Nanobody substitutions against a TusA family sulfurtransferase

The target is a sulfurtransferase TusA family protein from Alkalihalobacterium.

Target sequence: MMMLVQENVTIINAKGAFCPGPLVELMKKAKTANGGDVLELWTNEEGSLKDVPEWAKKFNHDYIGQEKEDGYYRIQVRINK

Starting nanobody, numbered sequentially rather than by an antibody scheme: QVQLQESGGGLVQAGGSLRLSCAASGRTSIIHFIGWFRQAPGKEREFVATVKWNSDLTVYADFVKGRFTLSRDNAKNMVYLQMNSLKPEDTAVYYCGASVSSLVSIHSDRFDYWGQGTQVTVSS

Backbone model:
Amino acid sequence: MMMLVQENVTIINAKGAFCPGPLVELMKKAKTANGGDVLELWTNEEGSLKDVPEWAKKFNHDYIGQEKEDGYYRIQVRINK
Amino acid sequence: QVQLQESGGGLVQAGGSLRLSCAASGRTSIIHFIGWFRQAPGKEREFVATVKWNSDLTVYADFVKGRFTLSRDNAKNMVYLQMNSLKPEDTAVYYCGASVSSLVSIHSDRFDYWGQGTQVTVSS
């Protein structure tokens, strides 16, 4: 169980980046994140919709979900350490 | 479409415990998150905890510090908030809220359905 501070959702703006850019930015941020931190990736790149959950599972993070906005996706992961 | 009913509030001495319940009914299949907010007199509604429906993914506000635990009984469409080590500053009306968004949010305006609230009063 992790205590999450409300201001703790970290936005990673990777709009405009091509594969593997969005996932790379997410991975960089995950390295410095604390356990329980929620990271929200913004990306236009559809491959991230599969890649992010697969990465999260591989590294024992929690895939939260995704939503499509106007022209990009918001994808959330909770980091476990 | 979704109805939420809180119960379990009351008066308790500091250091004590209470267990709040939230019963969900109606079109519960559209719920992605269910959680608790609280509102003390003169203050804004404050996030306490949320859990992803049908998941172990639980998010707590920092002030909880392990004192409260969210749990679910999916067979009964119930969510519970076990509150331990209660302090006078925990005194508030506690609201159960449900969100149809697949993303976690701690903002009350991102929750679509609300119960009527249950009063928790912690005396010193």
């Amino acid at each position: 169980m992790m205590m999450l501070v409300q201001e703790n959702v970290t936005i990673i703006n990777a709009k405009g980046a091509f594969c593997p850019g969005p996932l790379v930015e997410l991975m960089k941020k995950a390295k410095t994140a604390n356990g329980g931190d929620v990271l929200e990736l913004w990306t236009n790149e559809e491959g991230s919709l599969k890649d992010v959950p697969e990465w999260a599972k591989k590294f024992n993070h929690d895939y939260i979900g995704q939503e499509k906005e106007d022209g990009y996706y918001r994808i959330q992961v909770r980091i476990n350490k | 479409q979704v109805q939420l009913q809180e119960s379990g509030g009351g008066l308790v001495q500091a250091g004590g415990s209470l267990r709040l319940s939230c019963a969900a009914s109606g079109r519960t299949s559209i719920i992605h998150f269910i959680g608790w907010f609280r509102q003390a007199p003169g203050k804004e509604r404050e996030f306490v905890a949320t859990v992803k429906w049908n998941s172990d993914l639980t998010v707590y506000a920092d002030f909880v510090k392990g004192r409260f635990t969210l749990s679910r009984d999916n067979a009964k469409n119930m969510v519970y908030l076990q509150m331990n080590s209660l302090k006078p500053e925990d005194t508030a009306v506690y609201y159960c809220g449900a969100s149809v968004s697949s993303l976690v949010s701690i903002h009350s305006d991102r929750f679509d359905y609300w119960g009527q609230g249950t009063q928790v009063t912690v005396s010193s």

All structures here are computed rather than measured, so every effect on binding is a prediction.

1. With L103S, the binder's predicted hold on the target loosens sharply. In the starting design, Leu103 of CDR3 lies against the target's Gly65, Gln66, Glu67, Arg74 and Gln76. Serine is probably too small and polar to cover this strand surface, and the candidate has no reliable placement on the target.

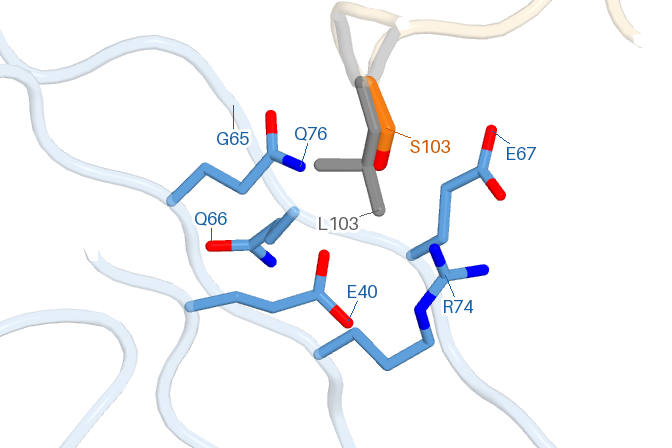
L103S overlaid on the earlier pose, with the old side chain gray, the new one orange and target residues, including Glu67, Arg74 and Gln76, blue. Here and below, any dashes link polar atoms that lie close in one sampled model; the text counts only contacts that most of the models share.

2. Our model estimates that L103R greatly diminishes binding. The same leucine contacts give way to an uncertain pose. Arginine has ample length, so the likely problem is its shape or its charge, which would sit near the target's Arg74.

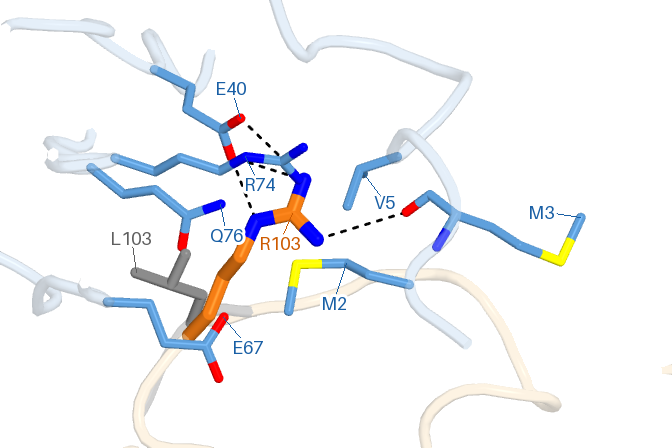
L103R with target residues Glu40, Glu67, Arg74 and Gln76.

3. V104I is predicted to leave the complex about as stable as before. Either side chain at this CDR3 position rests on the target's Val38 and Ile64, and the backbone keeps its hydrogen bond to target Gln76. The extra carbon seems to add little, and the starting design remains the running best.

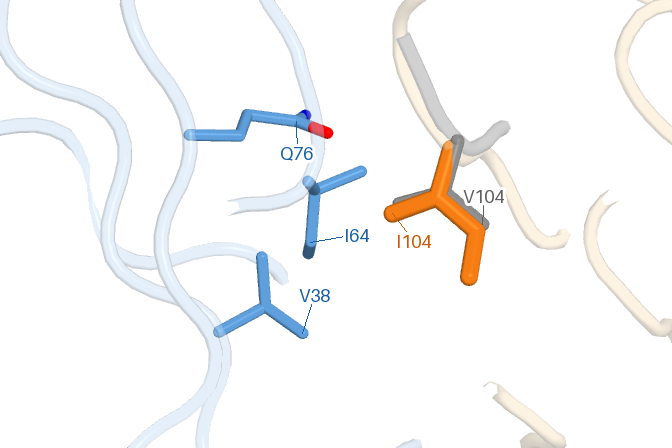
V104I with target residues Val38, Ile64 and Gln76.

4. The I106T variant shows better predicted binding. Ile106 in CDR3 leans on the target's Gln6, whereas threonine hydrogen-bonds through its backbone to Gln6 and through its side chain to the backbone of target Glu7. A small polar residue plausibly suits this loop's exposed backbone. The pose also shifts, bringing binder Val59 onto target Val38 and binder His107 onto target Leu4. I106T is carried forward.

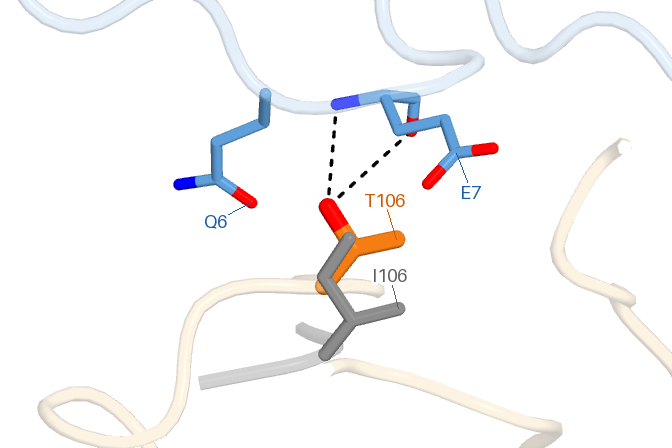
I106T with target residues Gln6 and Glu7.

5. The F33H/S102T/L103Y/V104D variant loses much of its predicted affinity. In the running best, Phe33 of CDR1 grazes target Ile64, Ser102 hydrogen-bonds to target Gln66 and Glu67, and Leu103 and Val104 cover the strands. The candidate yields no dependable pose. A charged aspartate against target Ile64 is a plausible cause, but the four substitutions cannot be separated.

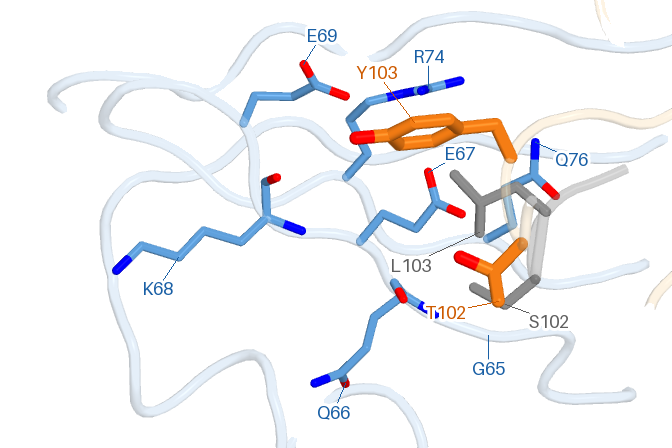
L103Y and S102T overlaid on the earlier pose, with target Gln66, Glu67, Arg74 and Gln76.

6. With H107A, the modelled hold on the target loosens. His107 in CDR3 contacts the target's Leu4 and Gln6, while alanine meets Val5 instead. Binder Thr106 gains a hydrogen bond to the target's Gln6 backbone, but this apparently does not make up for losing the ring.

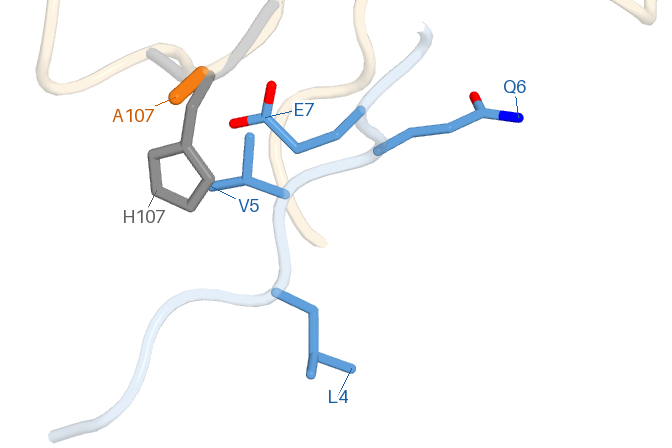
H107A with target residues Leu4, Val5 and Gln6.

7. Our model estimates that T106L diminishes binding. Leucine trades threonine's hydrogen bonds for packing against the target's Glu7, Asn8 and Val9. Binder Val104 moves from target Ile64 to Val38, and binder His107 leaves target Leu4. Together with candidate 4, this suggests that hydrogen bonding matters more here than hydrophobic bulk.

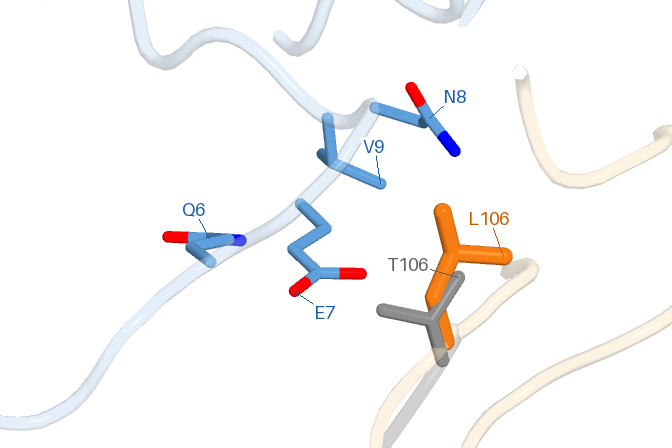
T106L with target residues Gln6, Glu7, Asn8 and Val9.

8. The computed outcome of L57F/V59Q/S101L is a less stable complex. In CDR2, Phe57 keeps leucine's contacts with target Asp62 and Ile64 and adds Arg78, but Gln59 only skims target Val38 and Arg78, where valine sat against Val38. In CDR3, Leu101 gives up serine's hydrogen bond to target Glu67. The pose shifts, altering contacts at binder positions 103, 106 and 107, and no single substitution can be blamed.

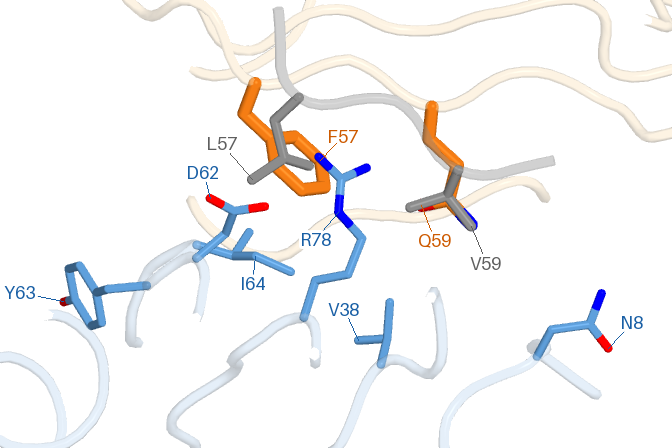
L57F and V59Q with target residues Val38, Asp62, Ile64 and Arg78.

9. The V59I/V104Q/S105E variant shows far poorer predicted binding. Beforehand, binder Val59 and Val104 rest on target Val38 and Ile64 respectively, and Ser105 hydrogen-bonds to target Gln6. Afterwards the binder cannot be placed with confidence. A polar glutamine at the hydrophobic 104 contact may contribute, though it is not tested alone.

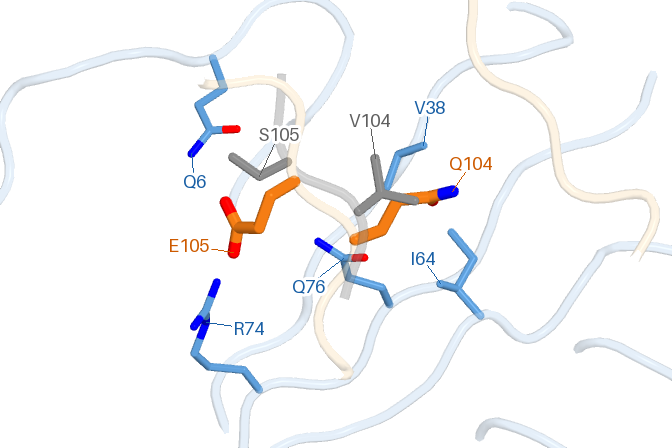
V104Q and S105E overlaid on the earlier pose, with target Gln6, Val38, Ile64 and Gln76.

10. The H107E variant loses affinity in the model. Histidine's contacts with target Leu4 and Gln6 disappear, and glutamate finds no lasting partner. Binder Thr106 also loses its bond to the target's Glu7 backbone. A carboxylate probably prefers water to the surface of a leucine.

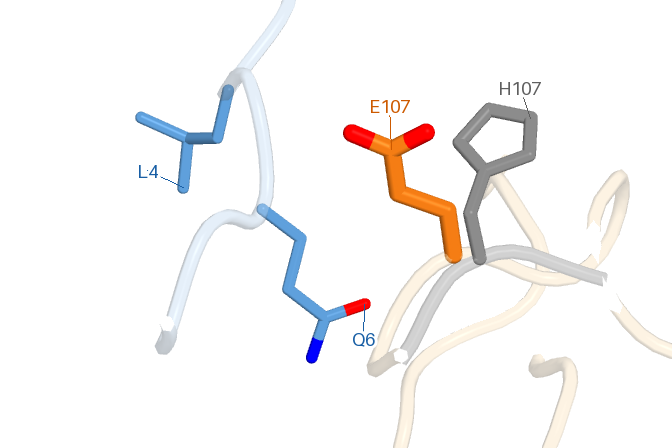
H107E with target residues Leu4 and Gln6.

11. With L57I/S102P/H107A, the predicted hold tightens. Ile57 retains contact with target Asp62 and Ile64 and also reaches Arg78. Pro102 lies against target Glu67, replacing serine's hydrogen bonds to Gln66 and Glu67, and binder Ser101 loses its bond to Glu67 too. Ala107 only brushes target Leu4 and Gln6. Since H107A alone is unfavorable, the gain probably comes from isoleucine's packing, proline stiffening CDR3, or both. All three substitutions join the running best.

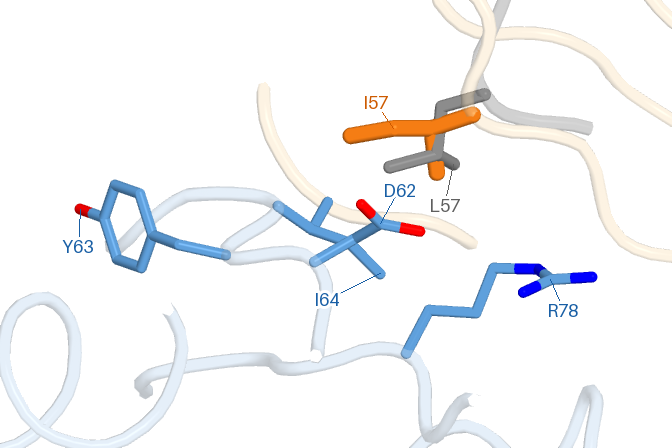
L57I with target residues Asp62, Ile64 and Arg78.

12. Our model estimates that S101E/L103V/V104N severely diminishes binding. No trustworthy pose remains, so the reasons are inferred from the old contacts. Glutamate would bring a like charge toward target Glu67, which Ser101 lightly touches. Valine would cover less of the strands than Leu103, and asparagine would replace Val104's nonpolar contact with target Ile64. Any of these could contribute.

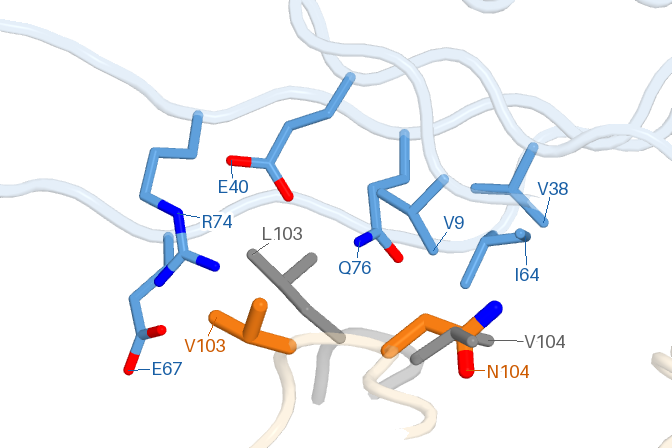
L103V and V104N overlaid on the earlier pose, with target Ile64, Glu67, Arg74 and Gln76.

13. A107P leaves the computed stability of the complex roughly unchanged. Alanine makes slight contact with target Leu4 and Gln6, and proline with Gln6 alone. Binder Thr58 gains a hydrogen bond to target Arg78 while binder Ser105 loses one to Gln6, changes that may cancel. The running best keeps Ala107.

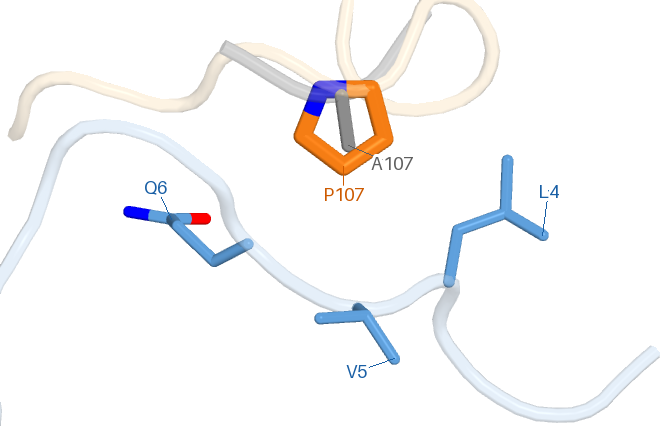
A107P with target residues Leu4, Val5 and Gln6.

14. The I57V/S101G/D109P variant shows much poorer predicted binding. Ile57 spans target Asp62, Ile64 and Arg78, whereas Ser101 and Asp109 only graze target Glu67 and Leu4 respectively. The candidate has no well-defined pose. Valine may pack less fully, or glycine and proline may change the shape of CDR3, but the contacts do not settle this.

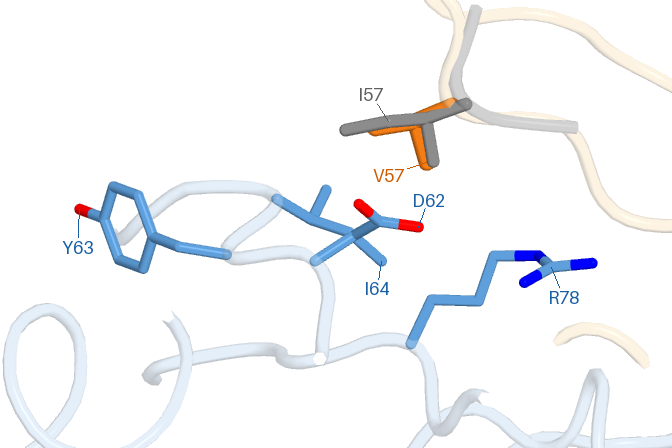
I57V overlaid on the earlier pose, with target Asp62, Ile64 and Arg78.

15. The V59T variant is predicted to lose affinity. Threonine is close to valine in shape, but it hydrogen-bonds to target Arg78 instead of resting on Val38. The pose shifts: binder Val104 picks up Val38, while Ile57 loses Arg78 and Thr106 loses its bond to the target's Glu7 backbone. The new hydrogen bond seems to cost more than it brings.

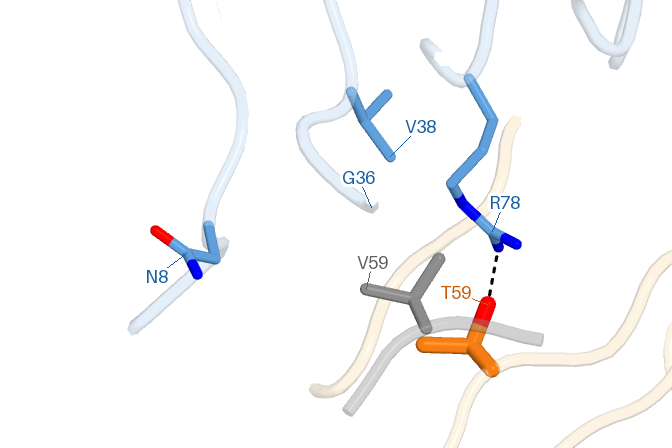
V59T with target residues Val38 and Arg78.

16. With D56G/V100L/D109E/R110K, the modelled hold on the target tightens. Positions 56 in CDR2 and 100 in CDR3 make no persistent target contact before or after, and 109 still only skims target Leu4. Arg110 sits near the like-charged target Arg74, whereas Lys110 has no steady contact. Reduced repulsion is a reasonable explanation, although effects on loop shape are also possible and no substitution is isolated. All four are carried forward.

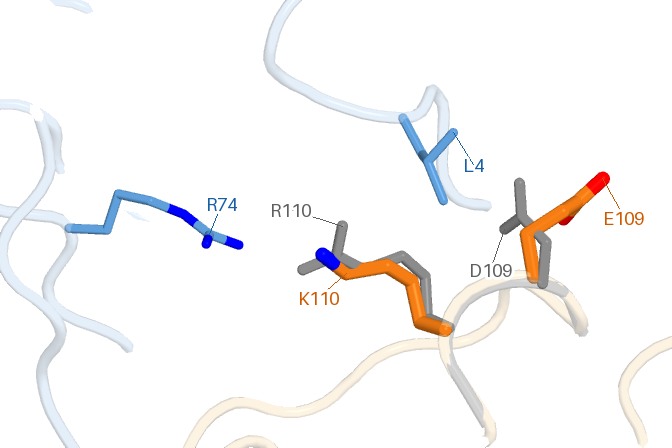
R110K and D109E with target residues Leu4 and Arg74.

17. Our model estimates that N54D/V104I/S105G diminishes binding. Position 54 in CDR2 has no lasting target contact either way, and Ile104 keeps valine's contacts with target Ile64 and Gln76. Gly105 loses serine's hydrogen bond to target Gln6, and the binder's framework Asp62 loses its bond to target Asn8. V104I is neutral in an earlier background, which points tentatively to S105G without excluding N54D.

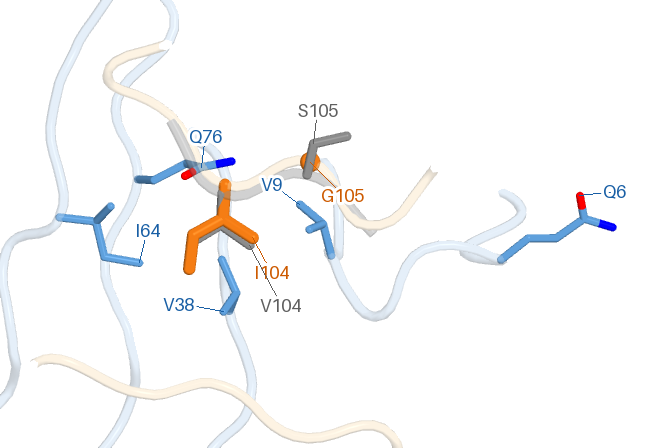
V104I and S105G with target residues Gln6, Ile64 and Gln76.

The overall best is candidate 16, which carries D56G/L57I/V100L/S102P/I106T/H107A/D109E/R110K. It is predicted to bind far better than the starting design, and its interface is modelled with confidence.

Final sequence: QVQLQESGGGLVQAGGSLRLSCAASGRTSIIHFIGWFRQAPGKEREFVATVKWNSGITVYADFVKGRFTLSRDNAKNMVYLQMNSLKPEDTAVYYCGASLSPLVSTASEKFDYWGQGTQVTVSS

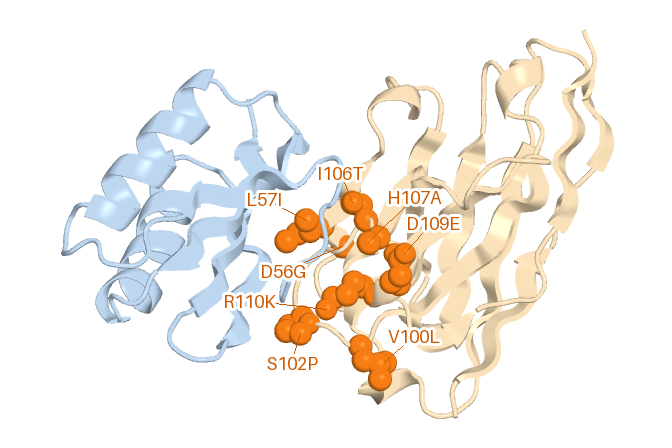
The whole final complex, with the target pale blue, the binder pale orange and side chains that differ from the start shown as orange spheres.

The predictions favor a binder that covers the target's strands with aliphatic side chains. In CDR3, that means leucine at 103 across target Gly65 to Glu67, Arg74 and Gln76, and valine or isoleucine at 104 on target Ile64. In CDR2, it means valine at 59 on target Val38 and isoleucine or leucine at 57 on target Asp62 and Ile64. Hydrogen bonds from binder Lys52 to the target's Ile64 backbone, and from binder Thr58 to target Arg78, accompany this packing. Proline fits at 102, though its own contribution is unresolved.

Along the target's Gln6 to Asn8 loop, the predictions favor small hydrogen-bonding residues, most clearly threonine at 106 and probably serine at 105. At 107, histidine beats alanine and glutamate as single substitutions, although the best design accommodates alanine. The predictions argue against serine or arginine at 103, threonine at 59 and large hydrophobic residues at 106. With less certainty, because the evidence comes from combined substitutions, they also disfavor polar or charged residues at 104 and a positive charge held close to the target's Arg74.